The binder covered a patch of methylated-DNA--protein-cysteine methyltransferase, a DNA repair protein from the Terrabacteria group, formed by two helices and a loop. Phenylalanines and small nonpolar residues lay there beside polar side chains and two arginines. None of the binders described here was made or assayed, and all structures and effects on binding are predictions.

Target sequence: MDGAGFQGRVAAAVAAIPPGTVSTYGEVAVEAGFTTGASRAVGNVLQRVEGLPWWRVVTASGRLVPGLEERHAQLLRAEGVALSAGRVGLPGARRPASSARPPAGEHR

Starting binder sequence: SIADMTRAQKLREMEHLEAILEWLQQEIDRLSRKMKGDKKAQREKASYEKNFAEYKAEFEALKAAL

Folding the sequences together gives this model.
Amino acid sequence: MDGAGFQGRVAAAVAAIPPGTVSTYGEVAVEAGFTTGASRAVGNVLQRVEGLPWWRVVTASGRLVPGLEERHAQLLRAEGVALSAGRVGLPGARRPASSARPPAGEHR
Amino acid sequence: SIADMTRAQKLREMEHLEAILEWLQQEIDRLSRKMKGDKKAQREKASYEKNFAEYKAEFEALKAAL
């Protein structure tokens, strides 16, 4: 793995997410040394690099991978991650009583 | 917003975008060498091309605002 390149830094950040926890695409981007603006390219790395714990990465609103929701949920539940209405409950992503808008910064 | 960024912040963000664009270009070139009937590779390539265009536009906007 090329630890100096964009792909290598993202892969290392994802590989470091502990079992039973999740990160957002934006958090992975920042951990890799970039900005949250790199979130879409993080998604591309997860598609490219096999063997990463991709299921530990969700959107800022806790949304699972479109088209793979059932498999993604199975992997998360196997690690003890709770889901509500098909989403992971995240700090700051829990619905404030007055807000109907999707969280800002969600890339997918 | 770009308007709120200092020159140093713009230059640092452009450096990050260059790394992302370089990686996306390499992946687009790799995927272009795959067979045209490989639908998975074509979907991946389209996704990378979309992101490349978006990041390129952001890079150019920062450059113009220096």

The binder, a 66-residue miniprotein, met the target with two helices. Each mutant carried one swap in the binder and was compared with the reference, meaning the best design up to that point, which at first was the starting sequence.

Y55S changed a tyrosine on the binder's second helix that rested against target A41 and hydrogen-bonded to the backbone of G37 and A41. The mutant ranked far lower, and the model could not place it reliably on the target. Serine kept a hydroxyl but was probably too short to deliver it to that backbone.

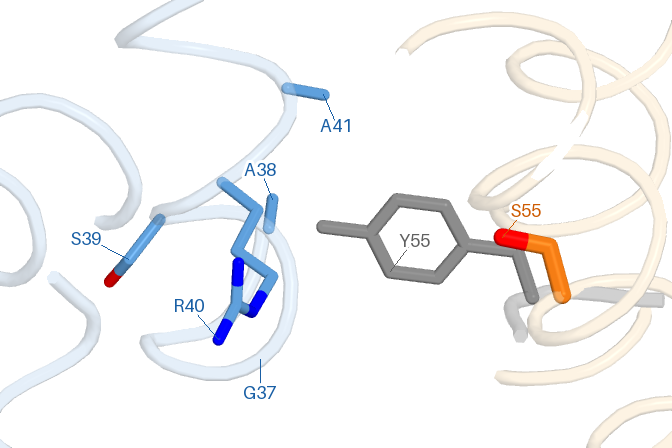
Y55S is overlaid on the reference pose near target G37 to A41, with the old side chain in gray, the new one in orange and target residues in blue. Here and below, any dashes link polar atoms that lie close in one sampled model; the description keeps to bonds found in a majority of the models.

Y55H put a different ring in place of the same tyrosine, over target G37 and A41. By the model, this mutant was much less likely to bind, and its position was uncertain. An aromatic ring alone seemed insufficient, perhaps because histidine lacks the reach of the tyrosine hydroxyl.

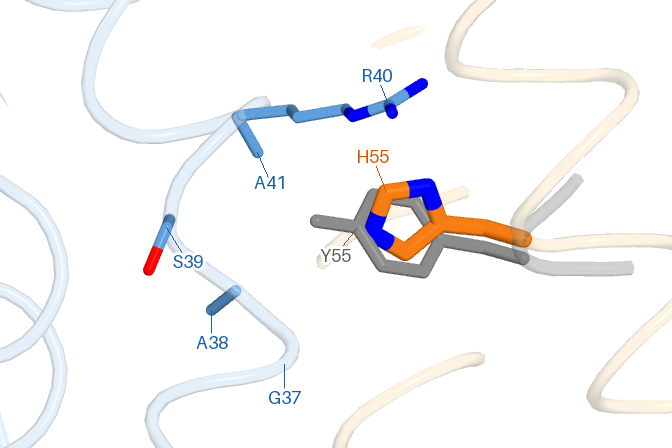
Y55H is shown beside the target stretch from G37 to A41.

One turn away, N51D altered an asparagine that lay against target R40 and hydrogen-bonded to N44. Predicted affinity decreased. The aspartate kept both contacts and added a salt bridge to R40, while the binder shifted and its H16 gained a hydrogen bond to the backbone of target G33. These gains did not explain the result, although the cost of partly burying a charge may have outweighed them.

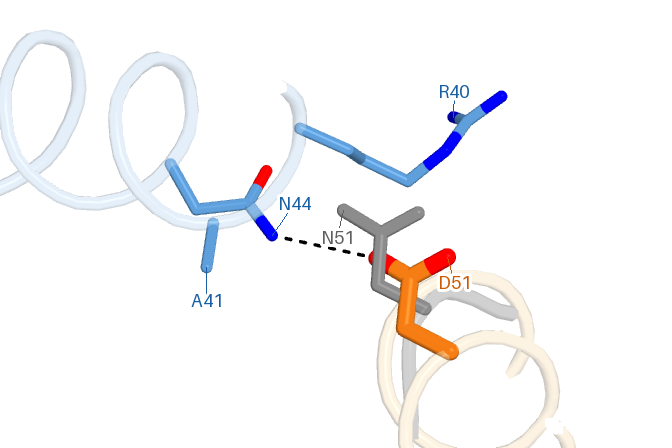
N51D appears with target R40, A41 and N44.

On the first helix, A19P replaced an alanine in contact with target F34. This mutant ranked far higher and became the reference. The proline also sat against F34, and elsewhere binder H16 came to rest on target T35 while Y55 gained a hydrogen bond to the backbone of target A38. Proline usually disrupts helices, but here its ring may have suited the phenylalanine, or a small bend may have seated the binder better.

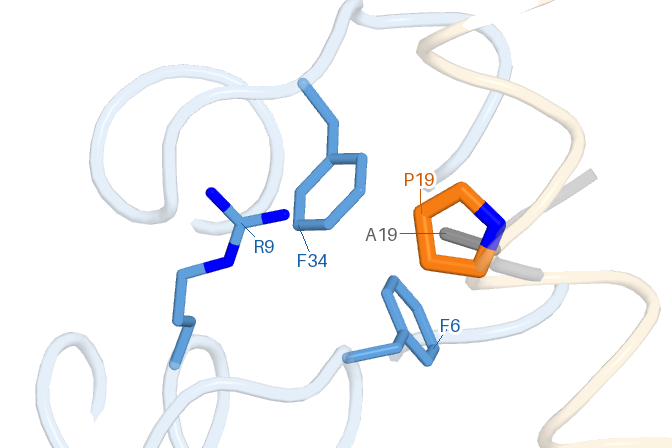
A19P is drawn with target F6, R9 and F34.

N51M exchanged the asparagine for a longer, nonpolar residue. In the new reference, N51 leaned on target R40 and hydrogen-bonded to its backbone and to N44. The mutant ranked much worse. Methionine touched R40 and A41 without either bond, and the binder also lost the contact of W23 with target R48 and the hydrogen bonds from S47 to target N44 and from Y55 to target A38. Taken with the aspartate result, this suggested a preference for a neutral amide able to both donate and accept hydrogen bonds.

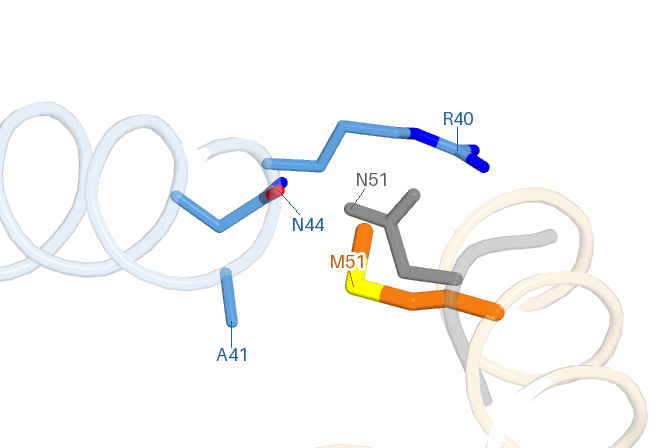
Target R40, A41 and N44 are shown around N51M.

E13D shortened a first-helix glutamate that only grazed target T35 in the reference. The model judged the mutant less likely to bind. Aspartate grazed T35 as well, so the contacts offered no explanation; its weaker tendency to form helices was one possible cause.

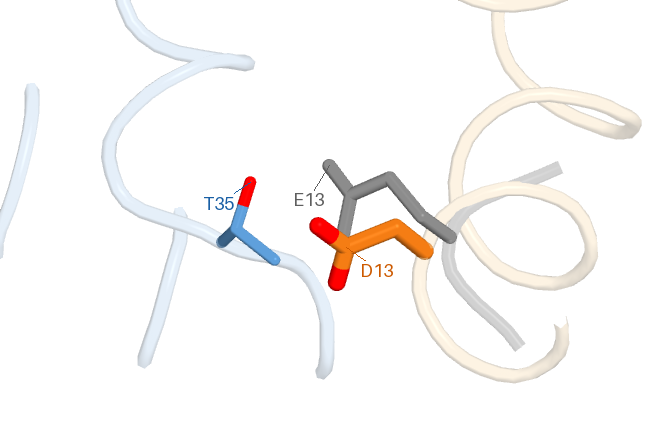
E13D is shown next to target T35.

E58D made the same shortening on the second helix, where the glutamate formed a salt bridge with target R40. The ranking was essentially unchanged, and the reference was kept. Aspartate made no lasting contact with the target, which suggested that this bridge was dispensable, perhaps because binder E54 could also pair with R40.

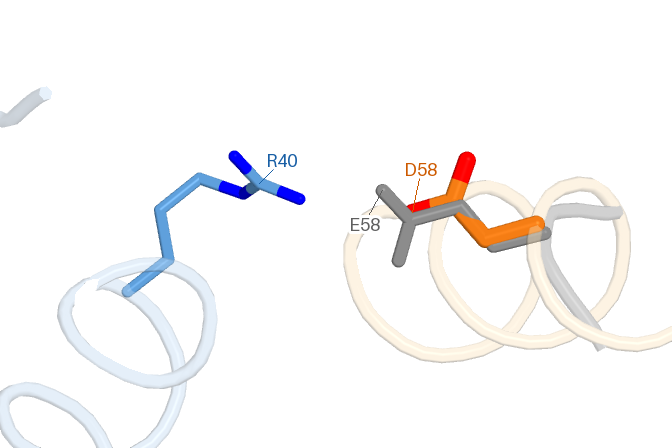
E58D is shown with target R40.

I20L substituted an isomer for the first-helix isoleucine nestled among target F6, F34 and A38. Predicted affinity decreased sharply, and no dependable binding arrangement emerged. Since the two residues are alike in size and hydrophobicity, the position of the branch in the side chain probably mattered for the fit.

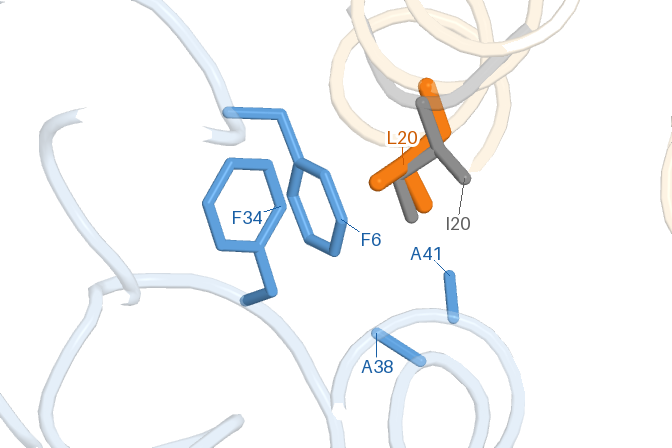
I20L is superimposed on the reference pose among target F6, F34, A38 and A41.

In L24M, the residue replaced was a first-helix leucine that just brushed target N44. The mutant ranked far lower. Methionine reached target A41, but the binder moved, its W23 lost contact with target R48, and its Y55 lost both packing and hydrogen bonding with target A38. The new contact apparently came at the expense of more useful ones.

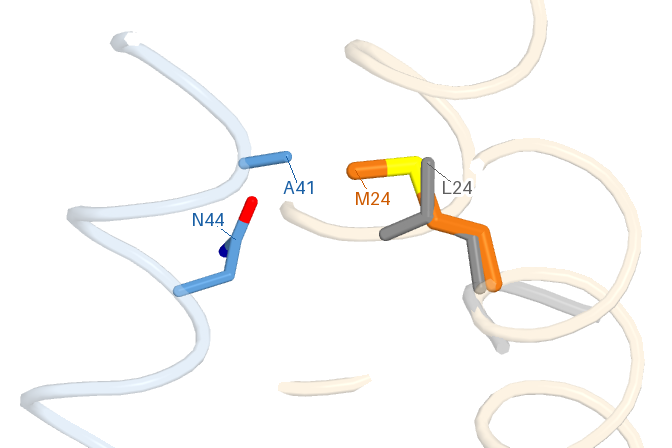
L24M appears beside target A41 and N44.

E27N turned a first-helix glutamate, salt-bridged to target R48, into a shorter, neutral residue. Binding became far less likely by the model, which found no convincing placement for the mutant. Asparagine presumably lacked both the charge and the length needed to hold the arginine.

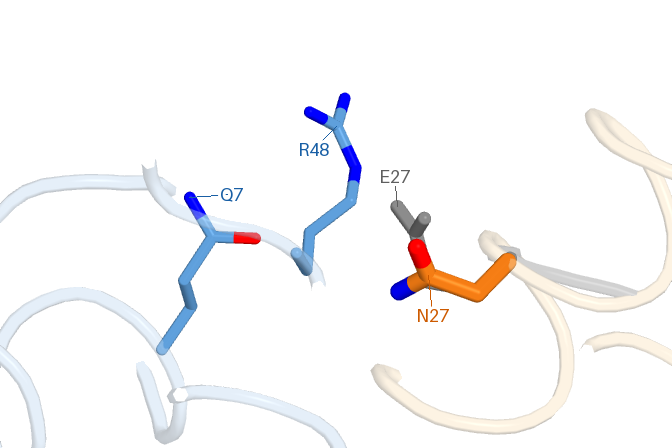
E27N is overlaid on the reference pose with target Q7 and R48.

A turn further along, R30K replaced an arginine that lay against target R48 despite their shared positive charge. It ranked much worse. Lysine found no stable partner, the binder shifted, and the contacts of binder H16 with target T35 and of binder Y55 with target A38 disappeared. The flat ends of two arginines can stack, so lysine may have kept the repulsion while losing the packing that offset it.

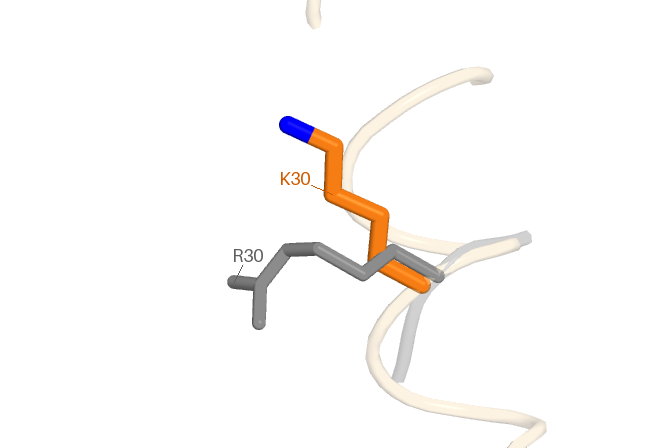
R30K is shown with the earlier binder laid onto the mutant's pose, with no target residue near enough to draw.

W23S concerned the first-helix tryptophan that spread across target F6, Q7, N44, V45 and R48 and hydrogen-bonded to Q7. A large decrease in predicted affinity followed, and the model settled on no clear complex. Serine was probably far too small to stand in for a ring system that spanned both target helices.

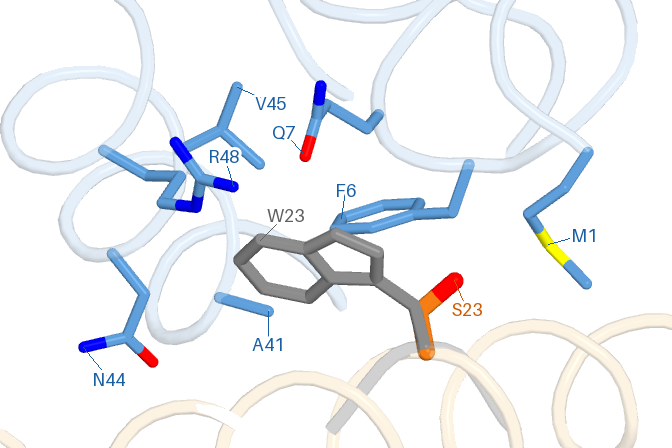
W23S is superimposed on the reference pose amid target residues including F6, Q7, N44, V45 and R48.

I20N placed an amide where the isoleucine met target F6, F34 and A38. The mutant ranked far below the reference and could not be positioned with confidence. A polar group would be poorly satisfied against these nonpolar residues, and with the leucine result this implied that the site required the right shape as well as hydrophobicity.

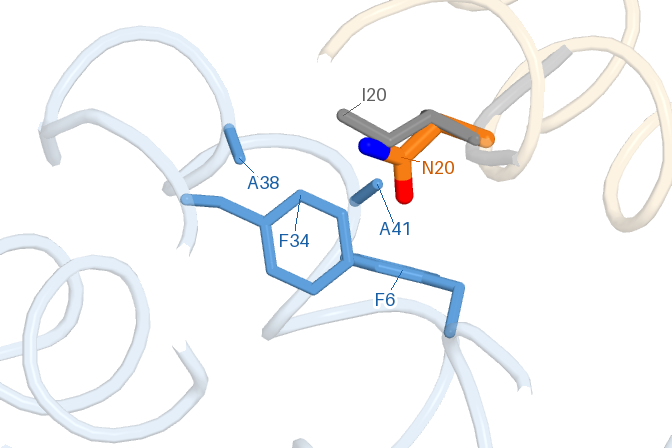
I20N is laid onto the reference pose near target F6, F34, A38 and A41.

Y55R replaced the tyrosine that, in this reference, lay along target G37, A38, R40 and A41 and hydrogen-bonded to the backbone of all but R40. The model rated it much less likely to bind and gave no trustworthy pose. Arginine had length, but it was flexible and would bring positive charge near R40. Like serine and histidine, it probably could not reproduce a hydroxyl held at the far end of a rigid ring.

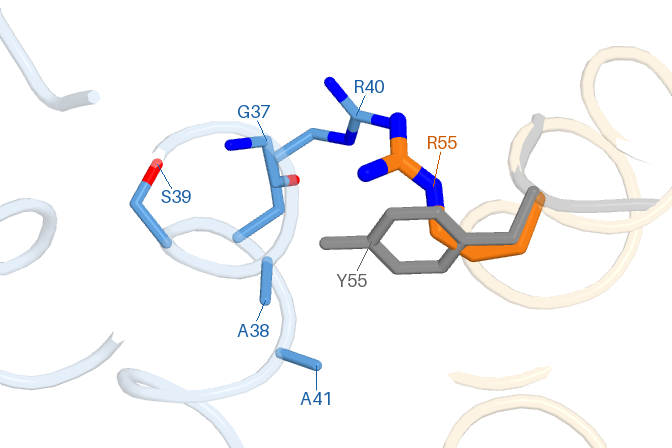
Y55R is overlaid on the reference pose along target G37 to A41.

P19W exchanged the proline resting on target F34 for tryptophan. Predicted affinity fell steeply, and the binding mode became uncertain. Because both alanine and proline had been accommodated, the space beside F34 seemed to admit only a compact side chain.

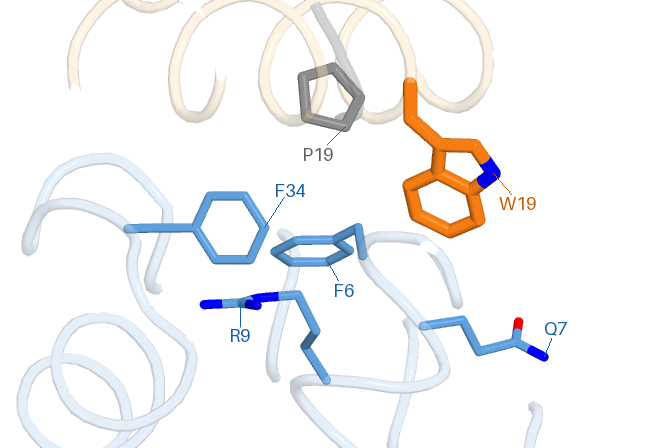
P19W is drawn with target F6, Q7, R9 and F34.

H16L changed a first-helix histidine that rested on target T35. The mutant ranked better and was carried forward as the reference, with P19 retained. Leucine lay against target F34 instead, where it probably extended the nonpolar cover that binder P19 and I20 gave to that ring.

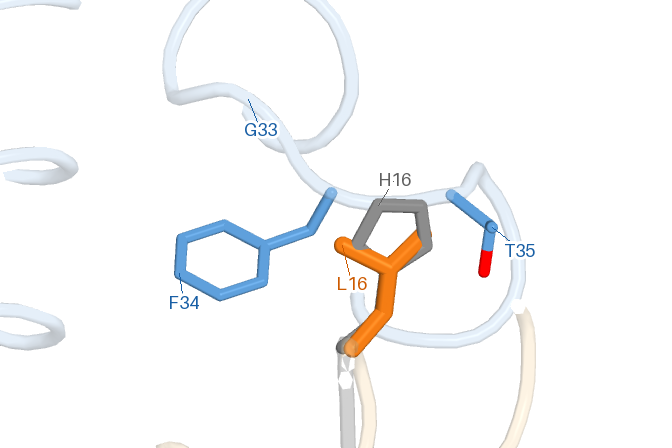
H16L appears beside target G33, F34 and T35.

E22R reversed the charge of a first-helix glutamate that had no persistent contact with the target. It ranked far lower than the new reference, and no reliable complex was predicted. Direct contacts could not account for the loss.

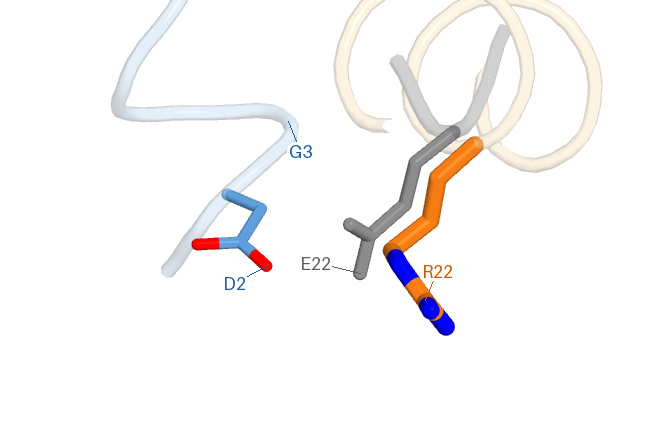
E22R is superimposed on the reference pose near target D2 and G3.

E22M gave the same noncontacting position an uncharged side chain. This mutant was also far less likely to bind, by the model, and had no well-defined placement. The contacts again supplied no reason, but both swaps removed a negative charge, which may have supported the binder's own helix or its overall electrostatic balance.

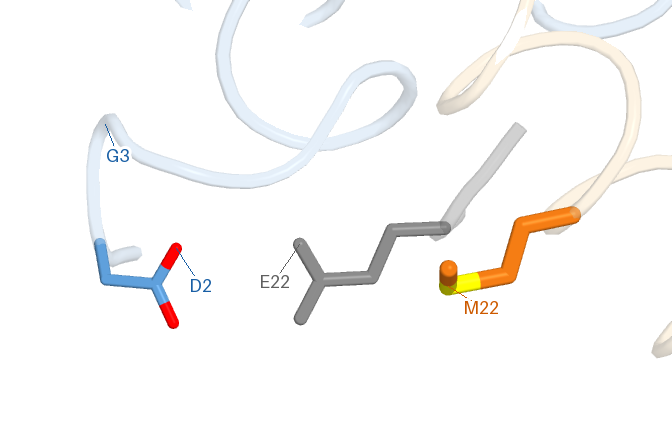
E22M is shown with target D2 and G3.

L24Y introduced an aromatic ring in place of the leucine that lightly touched target N44. Predicted affinity increased, and the mutant became the reference. Tyrosine lay against target A41 and N44 and hydrogen-bonded to N44, while binder N51 gained packing against target R40. In exchange, binder I20 lost contact with target A38, S47 its hydrogen bond to target N44, and Y55 its packing against target G37. Methionine had also reached A41, so the advantage probably came from the ring and its hydroxyl engaging N44.

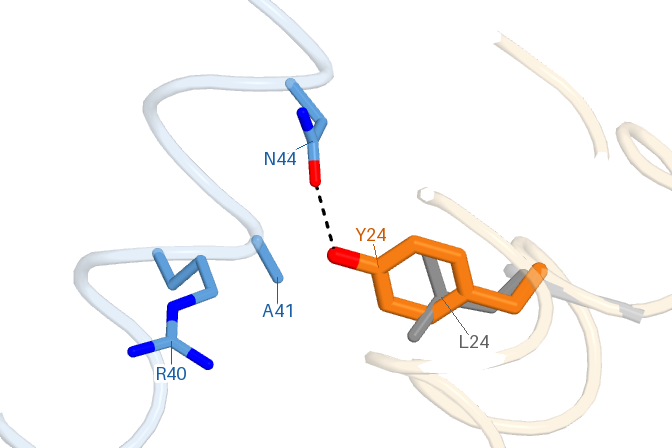
L24Y is drawn with target R40, A41 and N44.

The best design overall combined A19P, H16L and L24Y. It ranked far higher than the starting binder, and its interface was predicted with confidence.

Final binder sequence: SIADMTRAQKLREMELLEPILEWYQQEIDRLSRKMKGDKKAQREKASYEKNFAEYKAEFEALKAAL

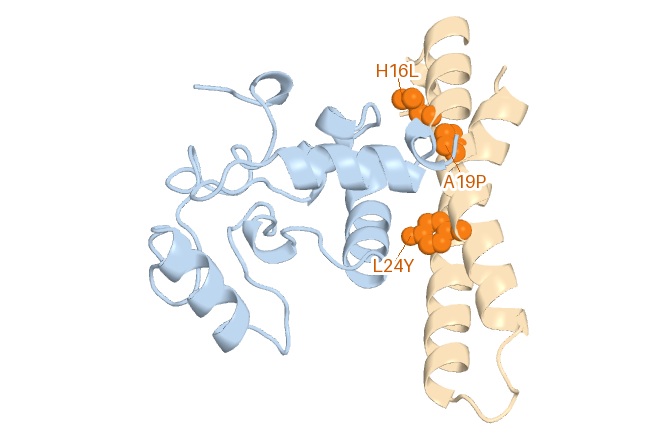
The whole final complex is shown with the target in pale blue, the binder in pale orange and the side chains that differ from the start as orange spheres.

Against this target, the predictions favored a closely fitted nonpolar group on the binder's first helix: leucine at 16 and a compact proline at 19 against target F34, and isoleucine at 20 against F6 and F34. Further along, they favored tryptophan at 23 spanning the two target helices, tyrosine at 24 bonded to target N44, and glutamate at 27 with arginine at 30 around target R48. On the second helix, they preferred a neutral amide at 51 for target R40 and N44, and tyrosine at 55 to reach the backbone of target G37 and A41. Binder Y48 against target N44 and binder E54 paired with target R40 completed the interface, although neither was varied.

The predictions disfavored bulk at binder position 19, polarity or altered branching at 20, smaller residues at 23 and 27, methionine at 24 or 51, a negative charge at 51, and every replacement tried at 55. Apparently mild changes also carried predicted costs, including lysine at 30, aspartate at 13 and removal of the glutamate at 22. An added salt bridge or nonpolar contact was not enough to raise the ranking when the binder shifted on the target.